Researcher: A lone histidine sits on a helix of our target, an AlpA family transcriptional regulator from Lentibacter algarum. The binder is an antibody Fv, numbered sequentially along each chain.

Target: MSKITYIALDKVLNRVDGSKSTIYAKMGEGLFPSSIKIGDRRVVWIEHEIDAMTRAYLSCPSQEELKAIVKTLETKRLEVEVSDVR

Starting Fv: VH: QVQLQESGPGLVAPSQSLSITCTVSGFSLSRRRVNWVRQPPGKGLEWLGMIRSSGTTYYNSALKSRLSISKDNSKSQVFLKMNSLHTDDTARYYCARLFISFMDYWGQGTTLTVSS VL: DIVLTQSPASLSASVGETVTITCRASGNVIIFLAWYQQKQGKSPQLLVYYAFFLADGVPSRFSGSGSGTQYSLKINSLQPEDFGSYYCQHGYSTPWTFGGGTKLEIK

Structure prediction before any mutation:
């Protein structure tokens, strides 16, 4: 909780139990938090956002609820702290 | 390590203005948001407002007309100003760092007494 | 504005007991709910975020649950250090608000 951590796709897939194509499809539909590009080469996700999605899935949310969660998470990204550790 | 510390005048007369300074360390105000929360003696917590890294501010709707939050990134300071003080504004005032929409680190708070 | 109603307002319990504190929101806050602990004379400390996840250093005897408008904080096997006040807070939409608090006292 003390810092914001970025995680790569392989760790995302481990946590949400999905495939690359499924995650990217969900991102396109607003059902999964969008990745962040760091520098020219790295695509990452914010760990707490991925953990929030795992908690949300346990409540069996509707698509509309998921979109609201995702929109809220992405809106709150504004002013994200740069983590000491990635 | 993350730290926040409030400093203020302690005692102020009614109708005057309050100015409290929150000095932060262990993080940058250019990237992190800070909240202000108060707690009257023996009562609960009341969110006052916040300032984003961009400088955009949001306020408690009931107090909005009397509140102003600003910051100085280079000094690592956030400022709370409240005008037209009432005795009901007597409280302990906290600044707190925002993590997502939750307050992960709090200052020790500073007490304001509004009294004739 | 979303109003959070905590119950009970005060609670007496003995060391070793299990207690549950509830927080009802006037609108759906989904999972954007936190719990804070405030010991007498001290600043609040974050216990639970996203309704469920424990903040760093919080003992596993604390647990959060709920969704939508109804949330709970459970404290198993109370310890002497757990006595104090507890507050819920929503972070779904501004303005953010706190519940009225629950004072947990030693019996």
């Amino acid at each position: 909780m003390s810092k914001i951590t970025y995680i790569a796709l392989d760790k995302v897939l481990n946590r949400v139990d999905g495939s690359k194509s499924t995650i990217y499809a969900k991102m396109g539909e607003g059902l999964f938090p969008s990745s962040i590009k760091i520098g020219d080469r790295r695509v990452v996700w914010i760990e707490h956002e991925i953990d929030a999605m795992t908690r949300a899935y346990l409540s069996c949310p509707s698509q509309e609820e998921l979109k609201a969660i995702v929109k809220t998470l992405e809106t709150k990204r504004l002013e994200v702290e740069v983590s000491d550790v990635r | 390590q993350v730290q926040l510390q409030e400093s203020g005048p302690g005692l102020v007369a009614p109708s005057q203005s309050l100015s409290i300074t929150c000095t932060v360390s262990g993080f940058s105000l250019s990237r992190r948001r800070v909240n202000w929360v108060r707690q009257p003696p023996g009562k609960g917590l009341e969110w006052l407002g916040m300032i984003r890294s961009s400088g955009t501010t949001y306020y408690n709707s009931a107090l909005k007309s009397r509140l102003s939050i600003s910051k100085d990134n280079s000094k690592s300071q956030v400022f709370l100003k409240m005008n037209s003080l009432h005795t009901d504004d007597t409280a302990r005032y906290y600044c707190a760092r925002l993590f997502i929409s939750f307050m992960d680190y709090w200052g020790q708070g500073t007490t304001l007494t509004v009294s004739s | 504005d979303i109003v959070l109603t905590q119950s009970p307002a005060s609670l007496s319990a003995s060391v070793g007991e299990t207690v549950t504190i509830t927080c009802r929101a006037s609108g759906n806050v989904i999972i954007f709910l936190a719990w804070y602990q405030q010991k007498q004379g001290k600043s609040p400390q974050l216990l639970v975020y996203y309704a469920f996840f424990l903040a760093d250093g919080v003992p596993s005897r604390f647990s959060g649950s709920g969704s939508g408008t109804q949330y709970s904080l459970k404290i198993n096997s109370l310890q002497p250090e757990d006595f104090g006040s507890y507050y819920c807070q929503h972070g779904y939409s501004t303005p953010w608000t706190f519940g009225g608090g629950t004072k947990l006292e030693i019996k």

Modeller: That histidine is target H48, which meets heavy-chain I100 and light-chain Y50. All structures and outcomes here are computed, not measured. Each mutant is built on the baseline, the best design so far, and only improvements carry forward.

Researcher: By your best estimate, does heavy-chain I100Q with light-chain I31Y strengthen, weaken or preserve binding?

Modeller: Weakens, by this estimate. The old isoleucines lie against target H48 and A52 respectively, and the mutant has no reliable placement. Glutamine's polarity or tyrosine's bulk could be responsible.

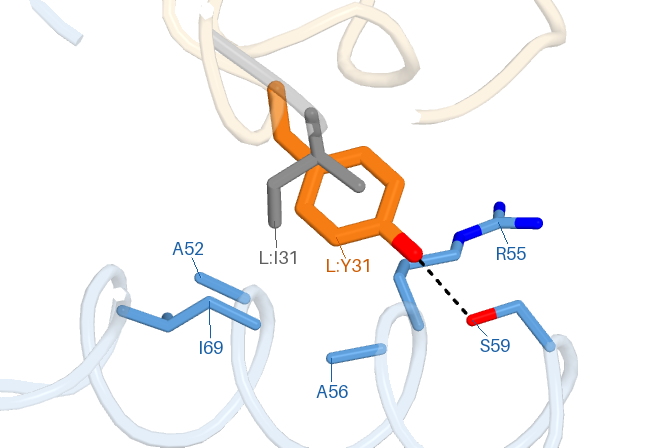
Light-chain I31Y near target A52, R55, A56, S59 and I69, with the old side chain gray, the new one orange and target residues blue. Only one of the repeated predictions is pictured each time, with dashes for its possible hydrogen bonds; the text goes by what most predictions agree on, which may be fewer bonds.

Researcher: Does light-chain I30P help or hurt?

Modeller: Neither, in the prediction. Proline keeps the nonpolar contact with target I69, which light-chain F32 now also reaches. The baseline stands.

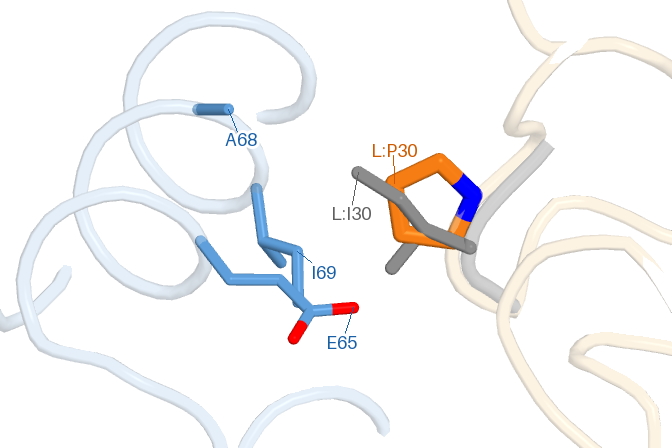
Light-chain I30P near target E65, A68 and I69.

Researcher: Does heavy-chain S53G with light-chain I31V undermine what the baseline does well?

Modeller: Yes, it is predicted to undermine it, and the complex becomes uncertain. The serine has no consistent target contact, while the isoleucine touches target A52. Both mutants altering light-chain I31 fare worse, which suggests its size matters, but neither isolates it.

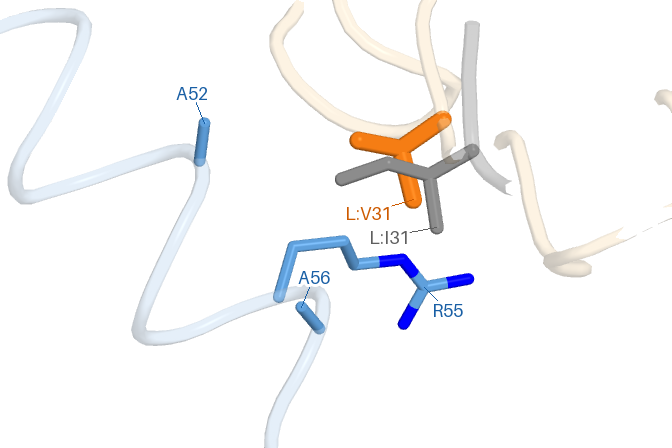
Light-chain I31V near target A52, R55 and A56.

Researcher: In which direction does heavy-chain D104E with light-chain I30L push binding?

Modeller: Upward, as modelled. The glutamate keeps aspartate's contact with target M1 and adds hydrogen bonds to the backbone of target M1 and S2, probably through its longer reach. Leucine extends the contact from target I69 to E65 and A68, and light-chain N28 gains a hydrogen bond to target E65. Either change could be responsible, and both enter the baseline.

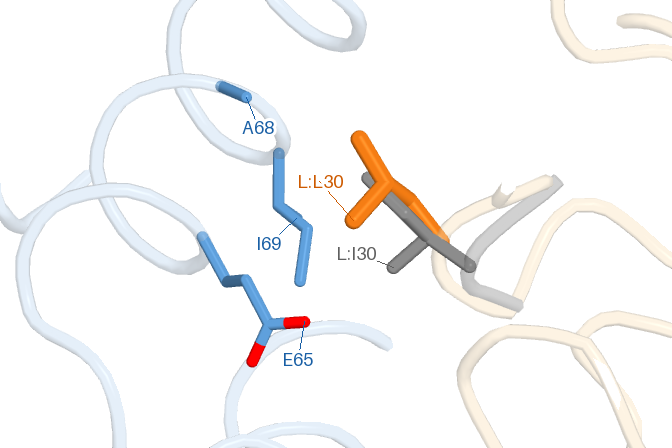
Light-chain I30L near target E65, A68 and I69.

Researcher: Could heavy-chain S101A with light-chain Y50E cost the binder some grip?

Modeller: Yes, the predicted grip loosens sharply, leaving no dependable pose. The serine only grazes target K76, but the tyrosine hydrogen-bonds to target H48 and covers it along with A52 and L73. Putting a charge on that largely nonpolar patch is the likelier cause.

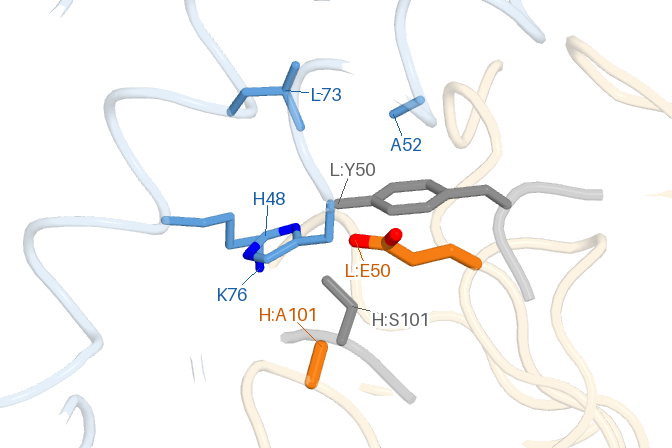
Light-chain Y50E and heavy-chain S101A near target H48, A52, L73 and K76.

Researcher: Would you expect heavy-chain S30H to strengthen, weaken or preserve binding?

Modeller: Preserve it, by this estimate. Neither side chain engages the target consistently, so serine stays.

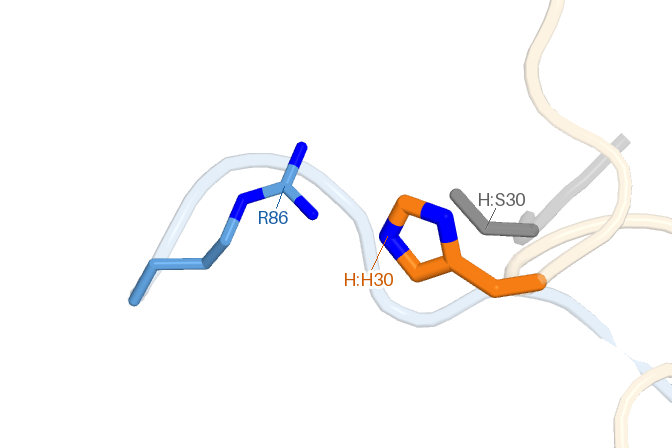
Heavy-chain S30H near target R86.

Researcher: Is light-chain F53L a help or a hindrance?

Modeller: A large predicted help, and it joins the baseline. Phenylalanine touches target D51 and R55, whereas leucine keeps only D51. Light-chain I31 moves from target A52 to I69, heavy-chain S53 gains a hydrogen bond to target E79, and the light-chain G66 backbone loses one to target R55. Perhaps the smaller side chain lets the whole Fv settle better.

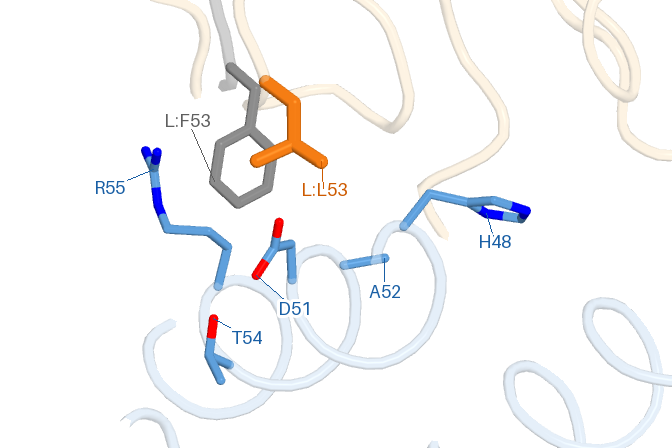
Light-chain F53L near target H48, D51, A52, T54 and R55.

Researcher: Does heavy-chain R32K/R52N undercut the baseline?

Modeller: Yes, severely, in the prediction. At position 32, lysine trades a hydrogen bond to the target S2 backbone for a salt bridge with target E81. At 52, neutral asparagine gives up the salt bridge to target E79. Heavy-chain S53 and S101 also lose hydrogen bonds to target E79 and K76. The new charge pair seems not to repay those losses.

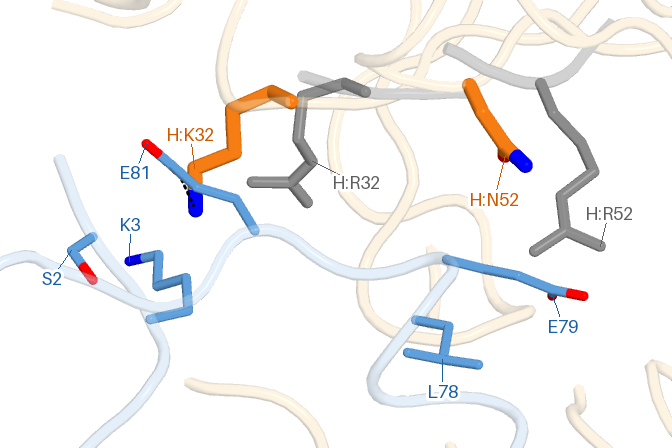
Heavy-chain R32K and R52N near target S2, K3, L78, E79 and E81.

Researcher: Which way does heavy-chain Y105K with light-chain Y50F move binding?

Modeller: Steeply downward, as computed, with no trustworthy placement. Lysine replaces a ring lying against target S2, and phenylalanine lacks the hydroxyl that bonds to target H48. Either could matter.

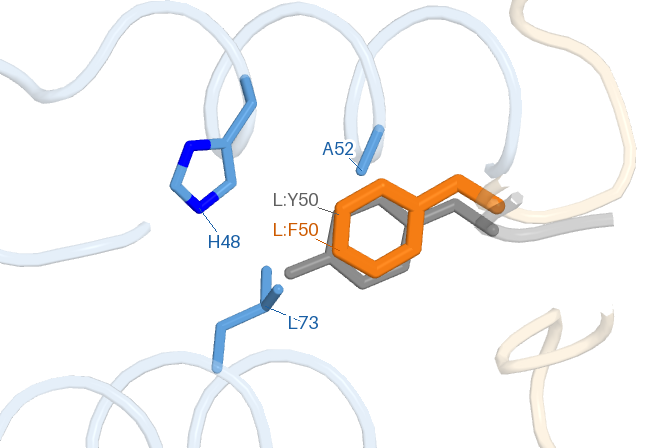
Light-chain Y50F near target H48, A52 and L73.

Researcher: Could heavy-chain R33Y with light-chain N28Y loosen the grip?

Modeller: Yes, the modelled grip loosens greatly. Arginine's salt bridge with target E79 gives way to a ring contact with target L78. Asparagine's hydrogen bond to target E65 becomes a glancing touch. Both acidic residues lose a polar partner, which extra bulk apparently cannot replace.

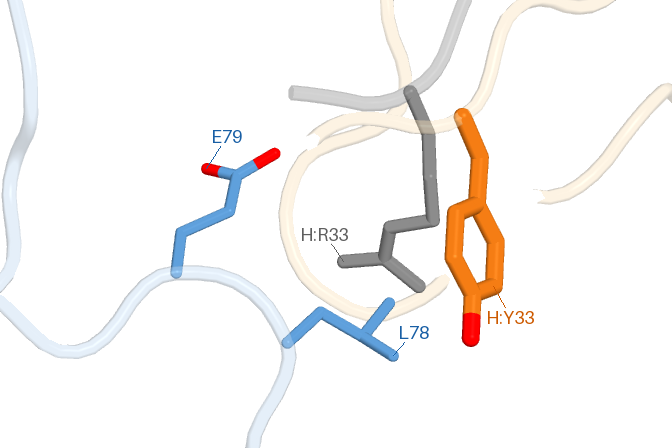
Heavy-chain R33Y near target L78 and E79.

Researcher: What is your estimate for light-chain Y49F/L53P: stronger, weaker or unchanged binding?

Modeller: Much weaker, by this estimate, and the pose is unresolved. The framework tyrosine rests against target M1 and the leucine against target D51. Proline may distort CDR-L2, though the missing hydroxyl could also contribute.

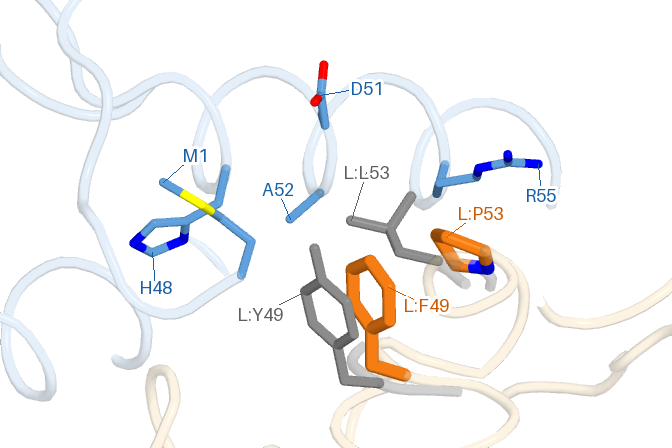
Light-chain L53P and Y49F near target M1, H48, D51, A52 and R55.

Researcher: Does heavy-chain S101G with light-chain Y92L help or hurt?

Modeller: Helps, in the prediction, so both carry forward. Serine's hydrogen bond to target K76 gives way to one from the glycine backbone to target E79, perhaps because the loop is freer. Leucine only brushes target T72 and K76, where tyrosine made a firmer contact and a backbone hydrogen bond, respectively. Light-chain Y50 gains contact with target K76 but loses its hydrogen bond to H48, so that bond seems dispensable here. The credit cannot be divided.

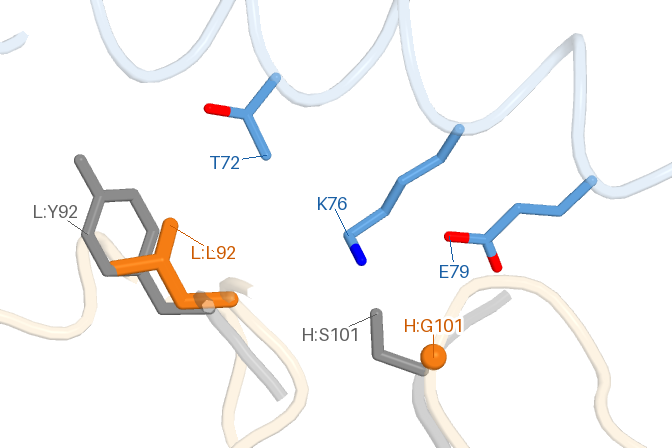
Light-chain Y92L and heavy-chain S101G near target T72, K76 and E79.

Researcher: Does heavy-chain R31S/I51G erode the baseline's advantages?

Modeller: Yes, it is predicted to. Arginine lies against target E81, while serine merely skims target E79, V80 and E81. Position 51 has no regular contact either way. Heavy-chain R33 also loses its salt bridge to target E79, which may contribute.

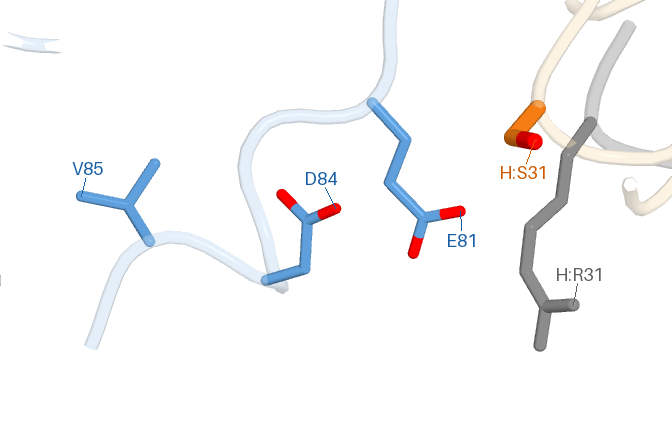
Heavy-chain R31S near target E81, D84 and V85.

Researcher: Where does heavy-chain I51G alone push binding?

Modeller: Downward, as modelled, so the previous decline need not come from heavy-chain R31S. Light-chain Y50, F52 and L53 lose contact with target K76, A56 and H48 respectively, although Y50 regains its hydrogen bond. The isoleucine probably supports the binder's own structure.

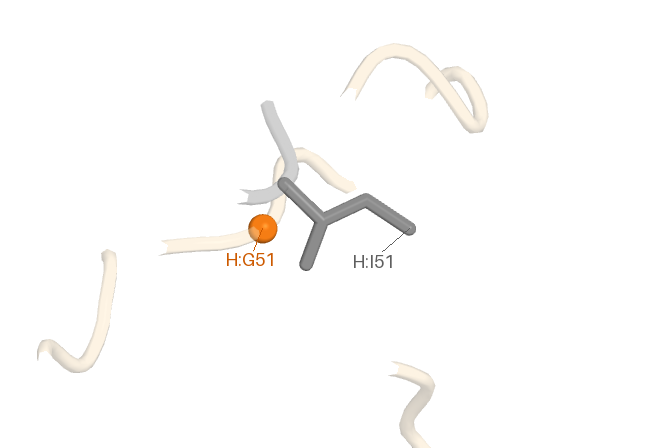
Heavy-chain I51G, with no target residue close enough to be drawn.

Researcher: Could light-chain L53T/D56Y cost some grip?

Modeller: Yes, the predicted grip loosens markedly. Leucine touches target H48 and D51, and the shorter, polar threonine disengages. Tyrosine meets target M1 more fully than aspartate, and heavy-chain R52 and S53 gain polar contacts with target E79. Those gains seem insufficient as CDR-L2 loses contact with the helices.

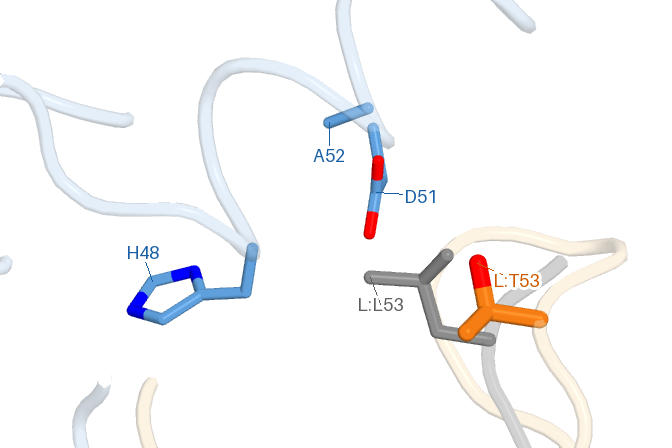
Light-chain L53T near target H48, D51 and A52.

Researcher: Do you estimate that heavy-chain S30N strengthens, weakens or preserves binding?

Modeller: Preserves it, by this estimate. Serine grazes target E81, and asparagine makes no lasting contact. As with histidine, this peripheral position appears tolerant, and the baseline stands.

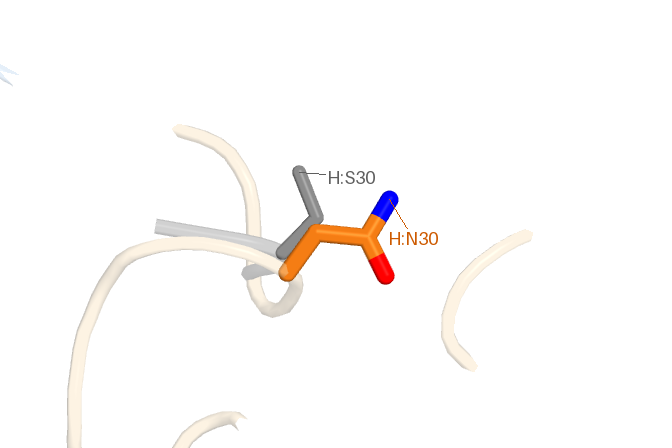
Heavy-chain S30N, with no target residue close enough to be drawn.

Researcher: Would heavy-chain R32I/S53P help or hurt?

Modeller: Hurt, according to the prediction. Both positions only brush target E81 before and after, and heavy-chain R33 and R52 actually gain interactions with target E79. The contacts do not explain the decline.

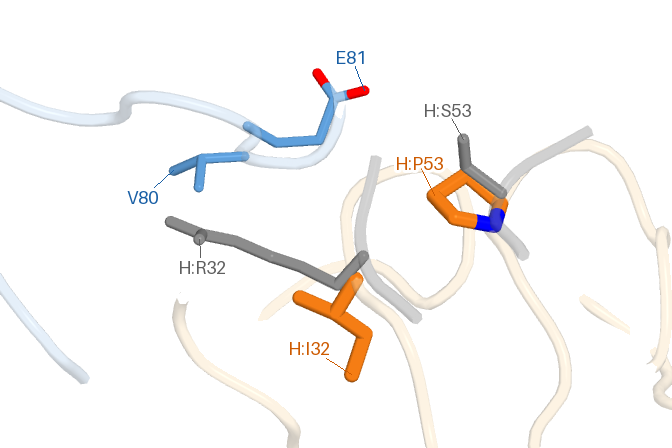
Heavy-chain R32I and S53P near target V80 and E81.

Researcher: Does light-chain N28P/F52L undermine the baseline?

Modeller: Yes, heavily, as computed, and the pose shifts. Proline loses asparagine's hydrogen bond to target E65. Leucine keeps target R55 but drops A56, which phenylalanine also covers. Light-chain L30 leaves target I69 as well. Heavy-chain R32 and R52 gain salt bridges, apparently too little to offset the light-chain losses.

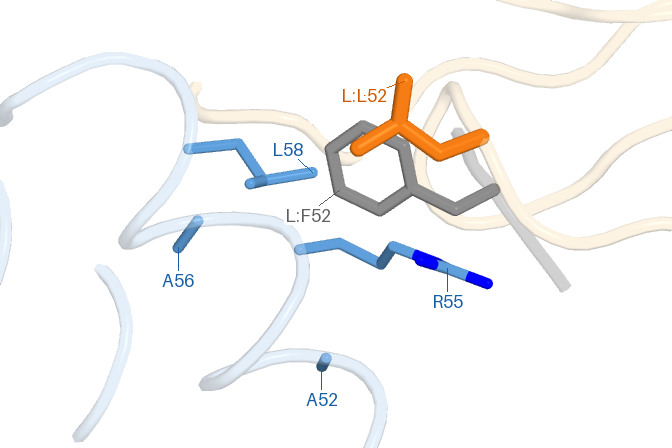
Light-chain F52L near target A52, R55, A56 and L58.

Researcher: Which design comes out best overall?

Modeller: The one carrying heavy-chain S101G/D104E and light-chain I30L/F53L/Y92L. It is predicted to bind far better than the start, with a confidently modelled interface.

Its sequence: VH: QVQLQESGPGLVAPSQSLSITCTVSGFSLSRRRVNWVRQPPGKGLEWLGMIRSSGTTYYNSALKSRLSISKDNSKSQVFLKMNSLHTDDTARYYCARLFIGFMEYWGQGTTLTVSS VL: DIVLTQSPASLSASVGETVTITCRASGNVLIFLAWYQQKQGKSPQLLVYYAFLLADGVPSRFSGSGSGTQYSLKINSLQPEDFGSYYCQHGLSTPWTFGGGTKLEIK

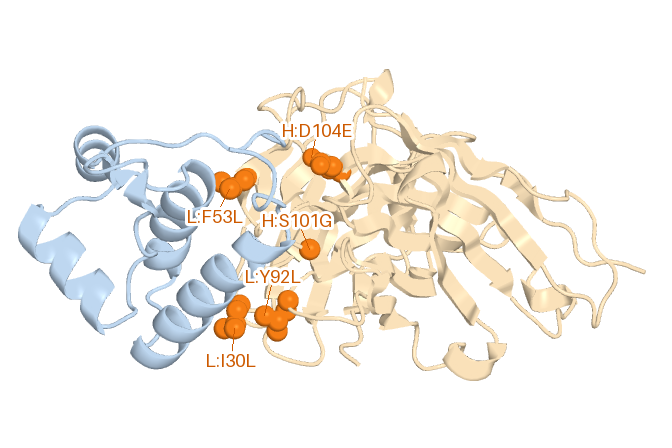
The whole final complex, with the target pale blue, the binder pale orange and the side chains that differ from the start as orange spheres.

Researcher: What does this target want from a binder?

Modeller: The predictions favor nonpolar cover across its helices. Light-chain Y50 and F32, with heavy-chain I100, span target H48, A52, T72, L73 and K76. Aliphatic light-chain L30 and I31 meet target I69, and aromatic light-chain F52 covers target R55 and A56. Beside target H48 and D51, light-chain 53 does better with leucine than phenylalanine, the only gain traced to a single change.

Around that core, they favor polar partners: heavy-chain R33 and the G101 backbone for target E79, light-chain N28 for target E65, and heavy-chain E104 for target S2. Heavy-chain 30 has some freedom, as does light-chain 30 among the nonpolar residues tried.

They disfavor glycine at heavy-chain 51, despite its lack of target contact. With less certainty, since these changes come in pairs, they also disfavor replacing light-chain I31 or Y50, putting proline or threonine at light-chain 53, and removing the partners of target E65 and E79. Extra salt bridges do not appear to make up for losing cover on the helices.